# Mutating a minibinder against a fungal MPN domain protein

The starting design is a 76-residue helical minibinder that lays its first two helices against an MPN domain-containing protein from Agaricomycetes. No binding was measured: every structure and effect described here comes from structure prediction.

Target sequence: MASYTVSHQAYLKVILHSTKYPHKAVNGVLLGSLSGSRHVEIKDAVPLLHHWTSLSPMMEIGFDLARSYAQSQGLQVVGYYQACERLDDTALAPVGETLAGKIKEHFQDAVAFVVDGEVMKAGAPALVPFLPSSSSSWRPVSVSPAPFTEGSSFVLESSGTPARALYVVQRWQMHHKFGDFDDHLEDVTIDWLRNPDCHDEIP

Starting design: GEILRFLKFLVRSIKNKQYKEYKEEIKVILKAVIKLKSKMNKEDKEVLKELKKLYEKNKEVFKEYGSLELYEKLFS

Co-folded model of the target and the binder:
Amino acid sequence: MASYTVSHQAYLKVILHSTKYPHKAVNGVLLGSLSGSRHVEIKDAVPLLHHWTSLSPMMEIGFDLARSYAQSQGLQVVGYYQACERLDDTALAPVGETLAGKIKEHFQDAVAFVVDGEVMKAGAPALVPFLPSSSSSWRPVSVSPAPFTEGSSFVLESSGTPARALYVVQRWQMHHKFGDFDDHLEDVTIDWLRNPDCHDEIP
Amino acid sequence: GEILRFLKFLVRSIKNKQYKEYKEEIKVILKAVIKLKSKMNKEDKEVLKELKKLYEKNKEVFKEYGSLELYEKLFS
């Protein structure tokens, strides 16, 4: 089984996306690189949509643009993320399985994450990992130790990131400055790929 | 880049007769391309020429789906 490290920036962007649209389903892609034989470093996130029910042309265009951006940064698209409309919903949507499958066609150790909204509000690691169990089916990881705990194949680059992400949302309302591809289609001046106003370094 | 992908989407929407199916997406993409028009490179402009030819052949359809004025603005 591959191992995965999620950077502060990637985790932060996923949380900012979820908290900006707390009553809508959001999704996006994860950028990273392979380190060694099967260690995936997830270094960034690119937010796509905040309303979706199926694989739309908008989602496909956003995905292509995110992939081109990844290449310009010397990275690859290595995963998919979503946050569900409901805080207690951690199911990977069928459209998410489809897009994760497309990512897997070009990056074998692709991963999908669903945000657990209740864990997020608690300031704990809120990403629920899914891995492929067949060519078109994705299942939550159910191995021991649990994801994002000591000895797990899923680790955060910094253990302080979940609490910090909640802090910058609550204290600075950084999520209000965050823009996704949907936002960019309404205002082309929004730099949805980089989100330079949403950078944070963990103290 | 993104302009090229938007233009190619618009071209495909006409060739595949998907103007009803993607009515709202087409309007959103047209508005975005109009705002980015000054940033078009040579390759973008070649696809824009193809789009214009397809538009002229199908003009009446775009009135029905509310995109005629946006296409006219794009080509002005």

The binder covers a largely hydrophobic patch formed by the target's P57, M58, I61 and L65 on one helical stretch and F181 and L185 on another. From binder helix 1, F6 sits in the middle of this patch and F9 lies over P57 and I61, while E2 and R5 hydrogen-bond to the target's H184 and S68. Y22, in the binder's connecting loop, rests on P57. From helix 2, E25, V28 and I29 gather around the target's M58, and K35 and L36 reach its V188, with K35 also hydrogen-bonding to the backbone of target E186.

Each candidate is built on the best design so far, called the reference, and compared with it. Mutations always refer to the binder.

## 1. F6→M

With F6→M, predicted binding is reduced. In the reference, the phenylalanine ring lies among the target's I61, L65, F181 and L185, bridging both helical stretches. With methionine, the binder can no longer be placed reliably. The new side chain is still hydrophobic, but a thin, flexible chain probably fills this space less well than a broad ring.

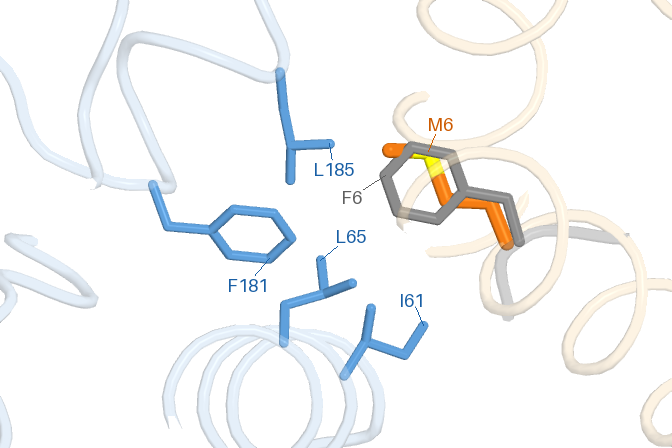
F6→M beside target I61, L65, F181 and L185, with the old side chain in gray, the new one in orange and the target's residues in blue. Each close-up shows one of several predicted models, with close polar atoms joined by dashes; the text counts only contacts that most of the models share.

## 2. E2→V

The E2→V candidate scores below the reference. The glutamate leans on the target's L65 and hydrogen-bonds to its H184. Valine might suit a leucine neighbor, but it is shorter and cannot make that bond, which may be why the modelled pose becomes uncertain.

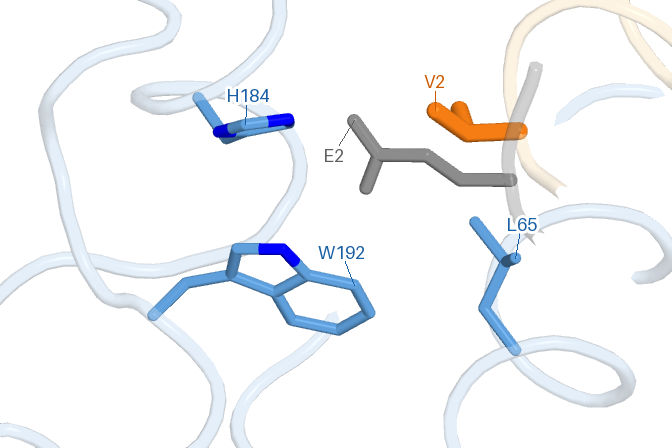
E2→V with target L65, H184 and W192.

## 3. E2→K

E2→K comes out behind in the prediction, and no dependable binding mode emerges. Lysine offers a long aliphatic stem for the target's L65, but it reverses the charge and cannot accept a hydrogen bond from H184. Taken with valine, this suggests that the carboxylate matters more than reach alone.

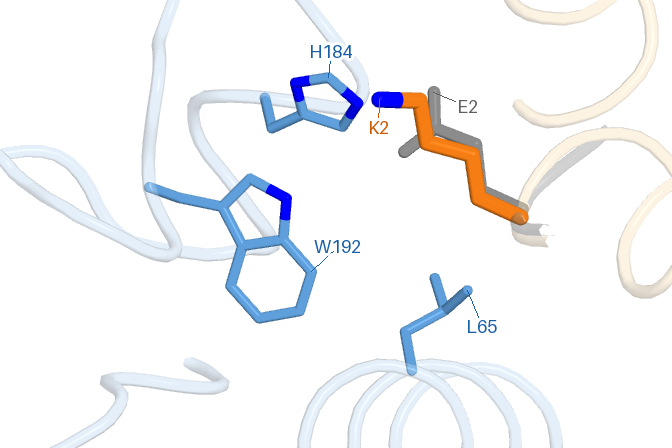
E2→K, laid onto the earlier design's pose, with target L65, H184 and W192.

## 4. L36→M

L36→M leaves predicted binding essentially unchanged. Methionine rests against the target's V188 just as leucine does, and elsewhere the binder's E2 settles against H184. This peripheral contact seems content with either hydrophobic chain. With no clear gain, the reference keeps L36.

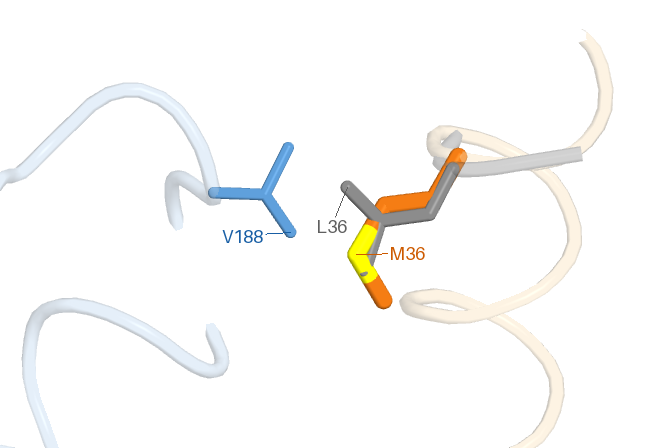
L36→M next to target V188.

## 5. A32→Q

A32→Q is predicted to be damaging. The alanine only grazes the target's L185 and V188, so there appears to be room for something larger, yet with glutamine the placement of the binder is unclear. A long side chain ending in a polar amide is probably a poor match for a small gap lined with hydrocarbon.

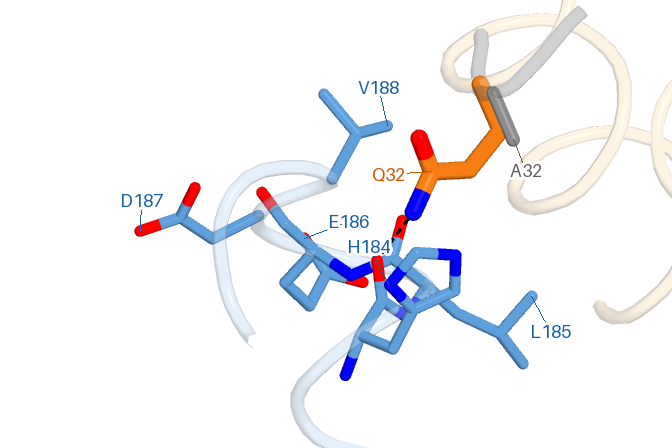
A32→Q facing the target's stretch from H184 to V188.

## 6. E25→R

E25→R is computed to be unfavorable. The glutamate lies along the target's M58, whereas the arginine candidate has no well-defined pose. Added bulk or reversed charge could be responsible, but the reference shows no salt bridge here, and the contacts do not settle the cause.

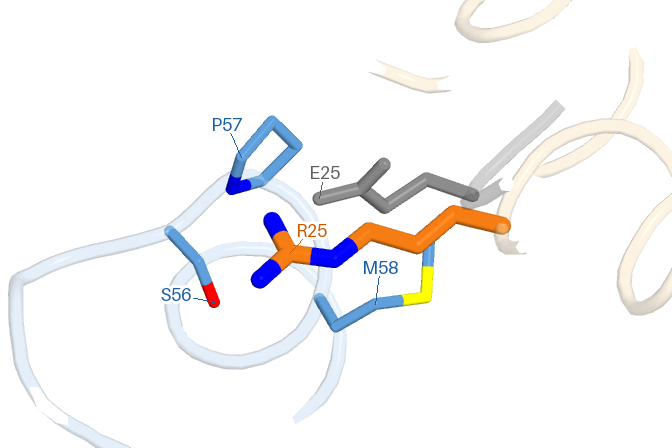
E25→R near target S56, P57 and M58.

## 7. V28→M

Predicted binding falls with V28→M. Valine fits between the target's M58 and L185, and the methionine version yields no trustworthy arrangement of the two chains. Since both residues are hydrophobic, shape is the likelier issue: the longer chain may crowd a spot that compact valine already fills.

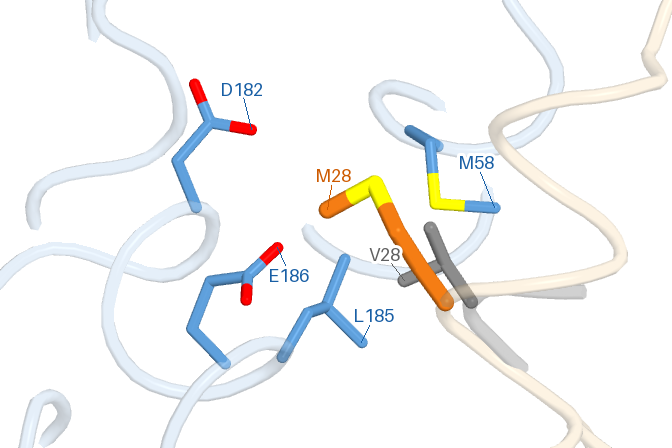
V28→M with target M58, D182, L185 and E186.

## 8. A32→V

With A32→V, predicted binding is improved. Where alanine only brushes the target, valine makes firm contact with its L185. The added methyl groups seem to close the gap without the length or polarity that glutamine brings. This candidate becomes the reference, and V32 is carried forward.

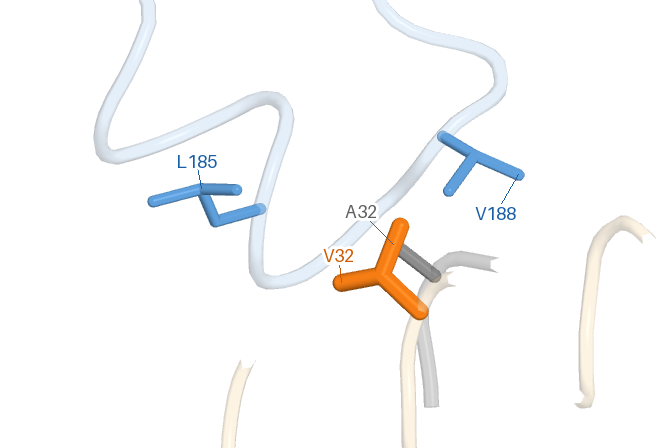
A32→V beside target L185 and V188.

## 9. Y22→L

The Y22→L candidate scores far below the reference. The tyrosine lies against the target's P57, and with leucine the binder loses its well-defined position. Aromatic faces pair well with proline rings, an interaction leucine cannot reproduce. That is a plausible explanation, although the tyrosine may also help shape the binder's loop.

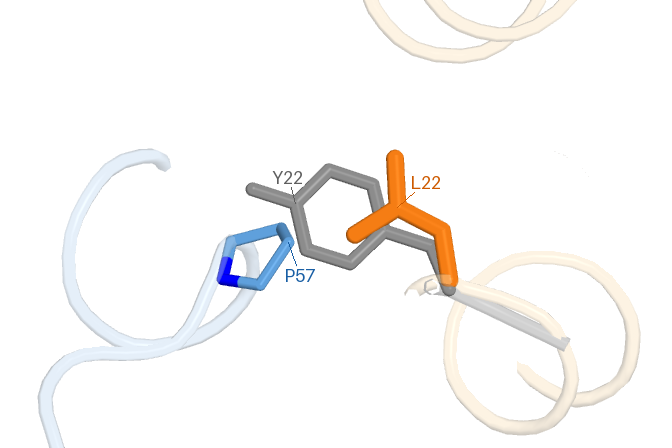
Y22→L, laid onto the earlier design's pose, with target P57.

## 10. E25→F and I29→W

Together, E25→F and I29→W come out far behind in the prediction. In the current reference, E25 contacts the target's P57 and M58, and I29 also contacts M58. The candidate adopts a different pose, in which F25 only skims target E60 and W29 lies against S56 and P57. Neither holds M58 any longer. The large rings may simply not fit the original arrangement, but their separate effects are unknown.

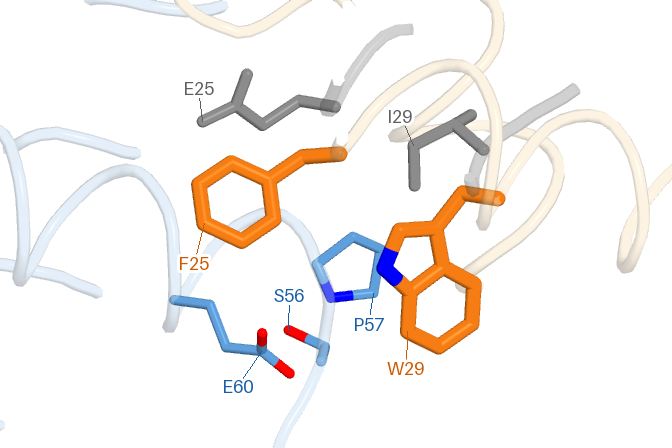
E25→F and I29→W, with the old binder laid onto the new pose, near target S56, P57 and E60.

## 11. R5→V

R5→V is predicted to be strongly advantageous. Arginine stretches along the target's D64 and L65 and hydrogen-bonds to S68. Valine gives up D64 and S68, keeps L65 and picks up I61. The hydrogen bond is evidently dispensable, and a shorter, less mobile side chain may let helix 1 seat more comfortably. V5 joins V32 in the new reference.

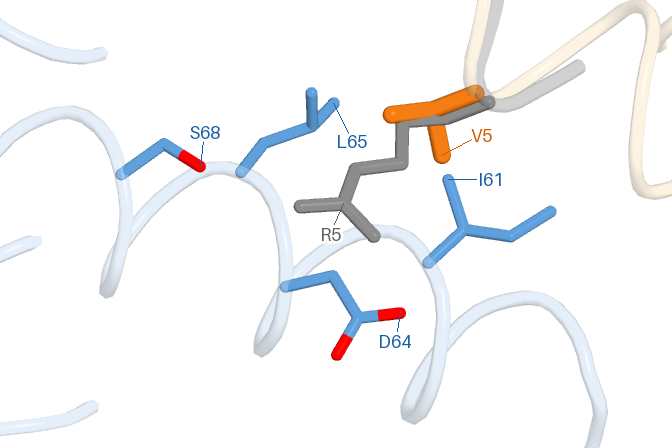
R5→V with target I61, D64, L65 and S68.

## 12. L4→M and F9→V

Combining L4→M with F9→V gives a candidate that scores above the reference. Neither residue at position 4 makes a lasting contact with the target. At position 9, phenylalanine covers the target's P57 and I61, while valine touches only I61. Elsewhere, the binder's E25 loses P57, and its R12 gains a salt bridge to target E60.

Removing the ring may make room for that charge pair, but position 4 could act through the binder's own packing, so the credit cannot be divided. Both mutations are carried into the reference.

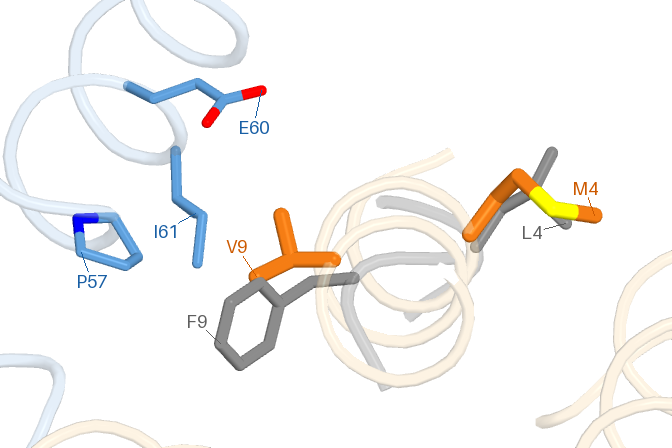
F9→V and L4→M, shown with target P57, E60 and I61.

## 13. E2→R and K35→Y

The pair E2→R and K35→Y is computed to be highly unfavorable. In the reference, E2 lies against the target's L65 and H184 and hydrogen-bonds to the histidine, while K35 now contacts only V188. With both replaced, the binding mode is unresolved. Losing the carboxylate fits the earlier results at position 2, but the tyrosine is not tested alone and may contribute.

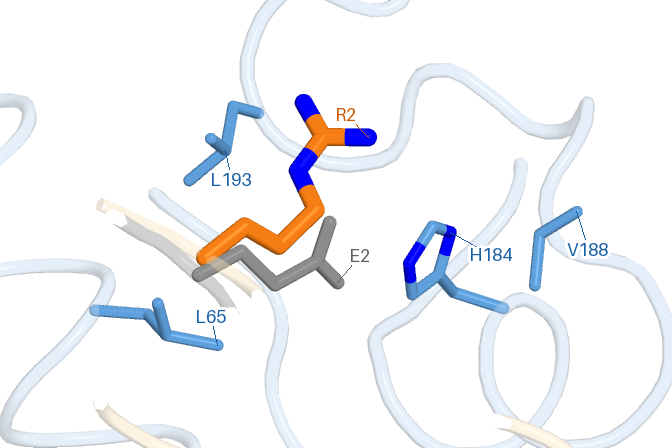
E2→R with target L65, H184, V188 and L193.

## 14. V5→H

V5→H is predicted to be tolerated, with no clear gain or loss. Histidine keeps the target's L65 and trades I61 for D64, resembling the original arginine without its bond to S68. This argues that the earlier gain needs neither a strictly hydrophobic residue nor the I61 contact. It more likely reflects shedding arginine's length or full positive charge. The reference retains V5.

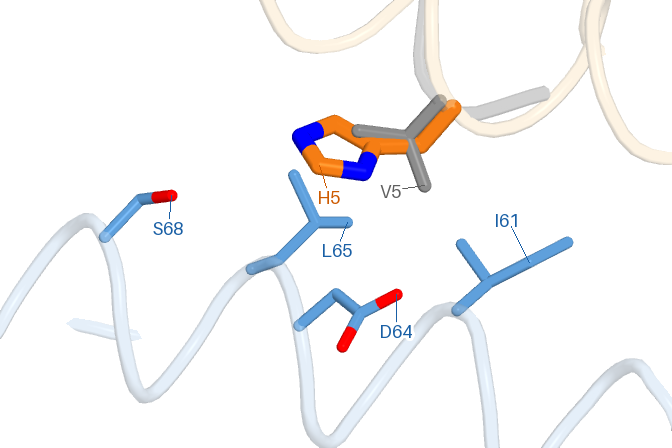
V5→H with target I61, D64, L65 and S68.

## 15. E24→R

With E24→R, predicted binding is about the same. The glutamate hardly reaches the target's W52, whereas arginine lies against it. Arginine often pairs well with tryptophan, but this contact at the rim brings no evident benefit, perhaps because it remains exposed to solvent. E24 stays.

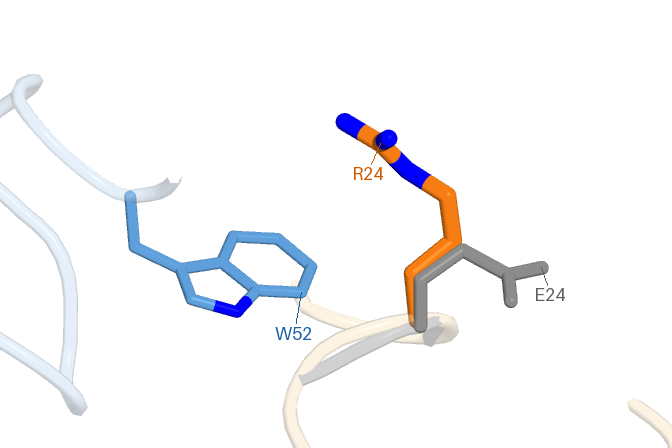
E24→R next to target W52.

## The resulting design

The best design is candidate 12, which carries L4→M, R5→V, F9→V and A32→V. It comes out far ahead of the start in the prediction, and its interface is modelled with confidence.

Final sequence: GEIMVFLKVLVRSIKNKQYKEYKEEIKVILKVVIKLKSKMNKEDKEVLKELKKLYEKNKEVFKEYGSLELYEKLFS

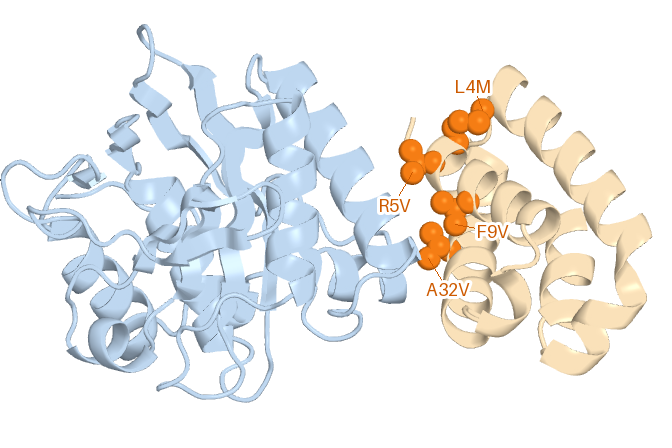
The whole final complex, with the target in pale blue, the binder in pale orange and the side chains that differ from the start as orange spheres.

## What this target wants from a binder

The predictions favor a close-fitting hydrophobic center with aromatic rings in selected places: phenylalanine at binder position 6 against the target's I61, F181 and L185, and tyrosine at 22 against its P57. Around these, compact branched residues do well. V28 and V32 meet the target's L185, V28 and I29 meet M58, and V5 and V9 meet I61, though V9 is tested only alongside M4.

At the edges, the predictions favor glutamate at position 2 for its hydrogen bond to the target's H184, and keeping E25 beside M58. The salt bridge from binder R12 to target E60 accompanies a computed gain but is not tested alone. K35 and L36 cover the target's V188. There is some latitude, with histidine tolerated at 5, arginine at 24 and methionine at 36.

The changes to avoid, as modelled, are trading the rings at 6 or 22 for aliphatic chains, removing the carboxylate at 2, and placing arginine at 5 or 25. Methionine at 28, glutamine at 32 and large aromatics at 25 and 29 together are also disfavored. On this surface, matching the available space appears to matter more than adding bulk.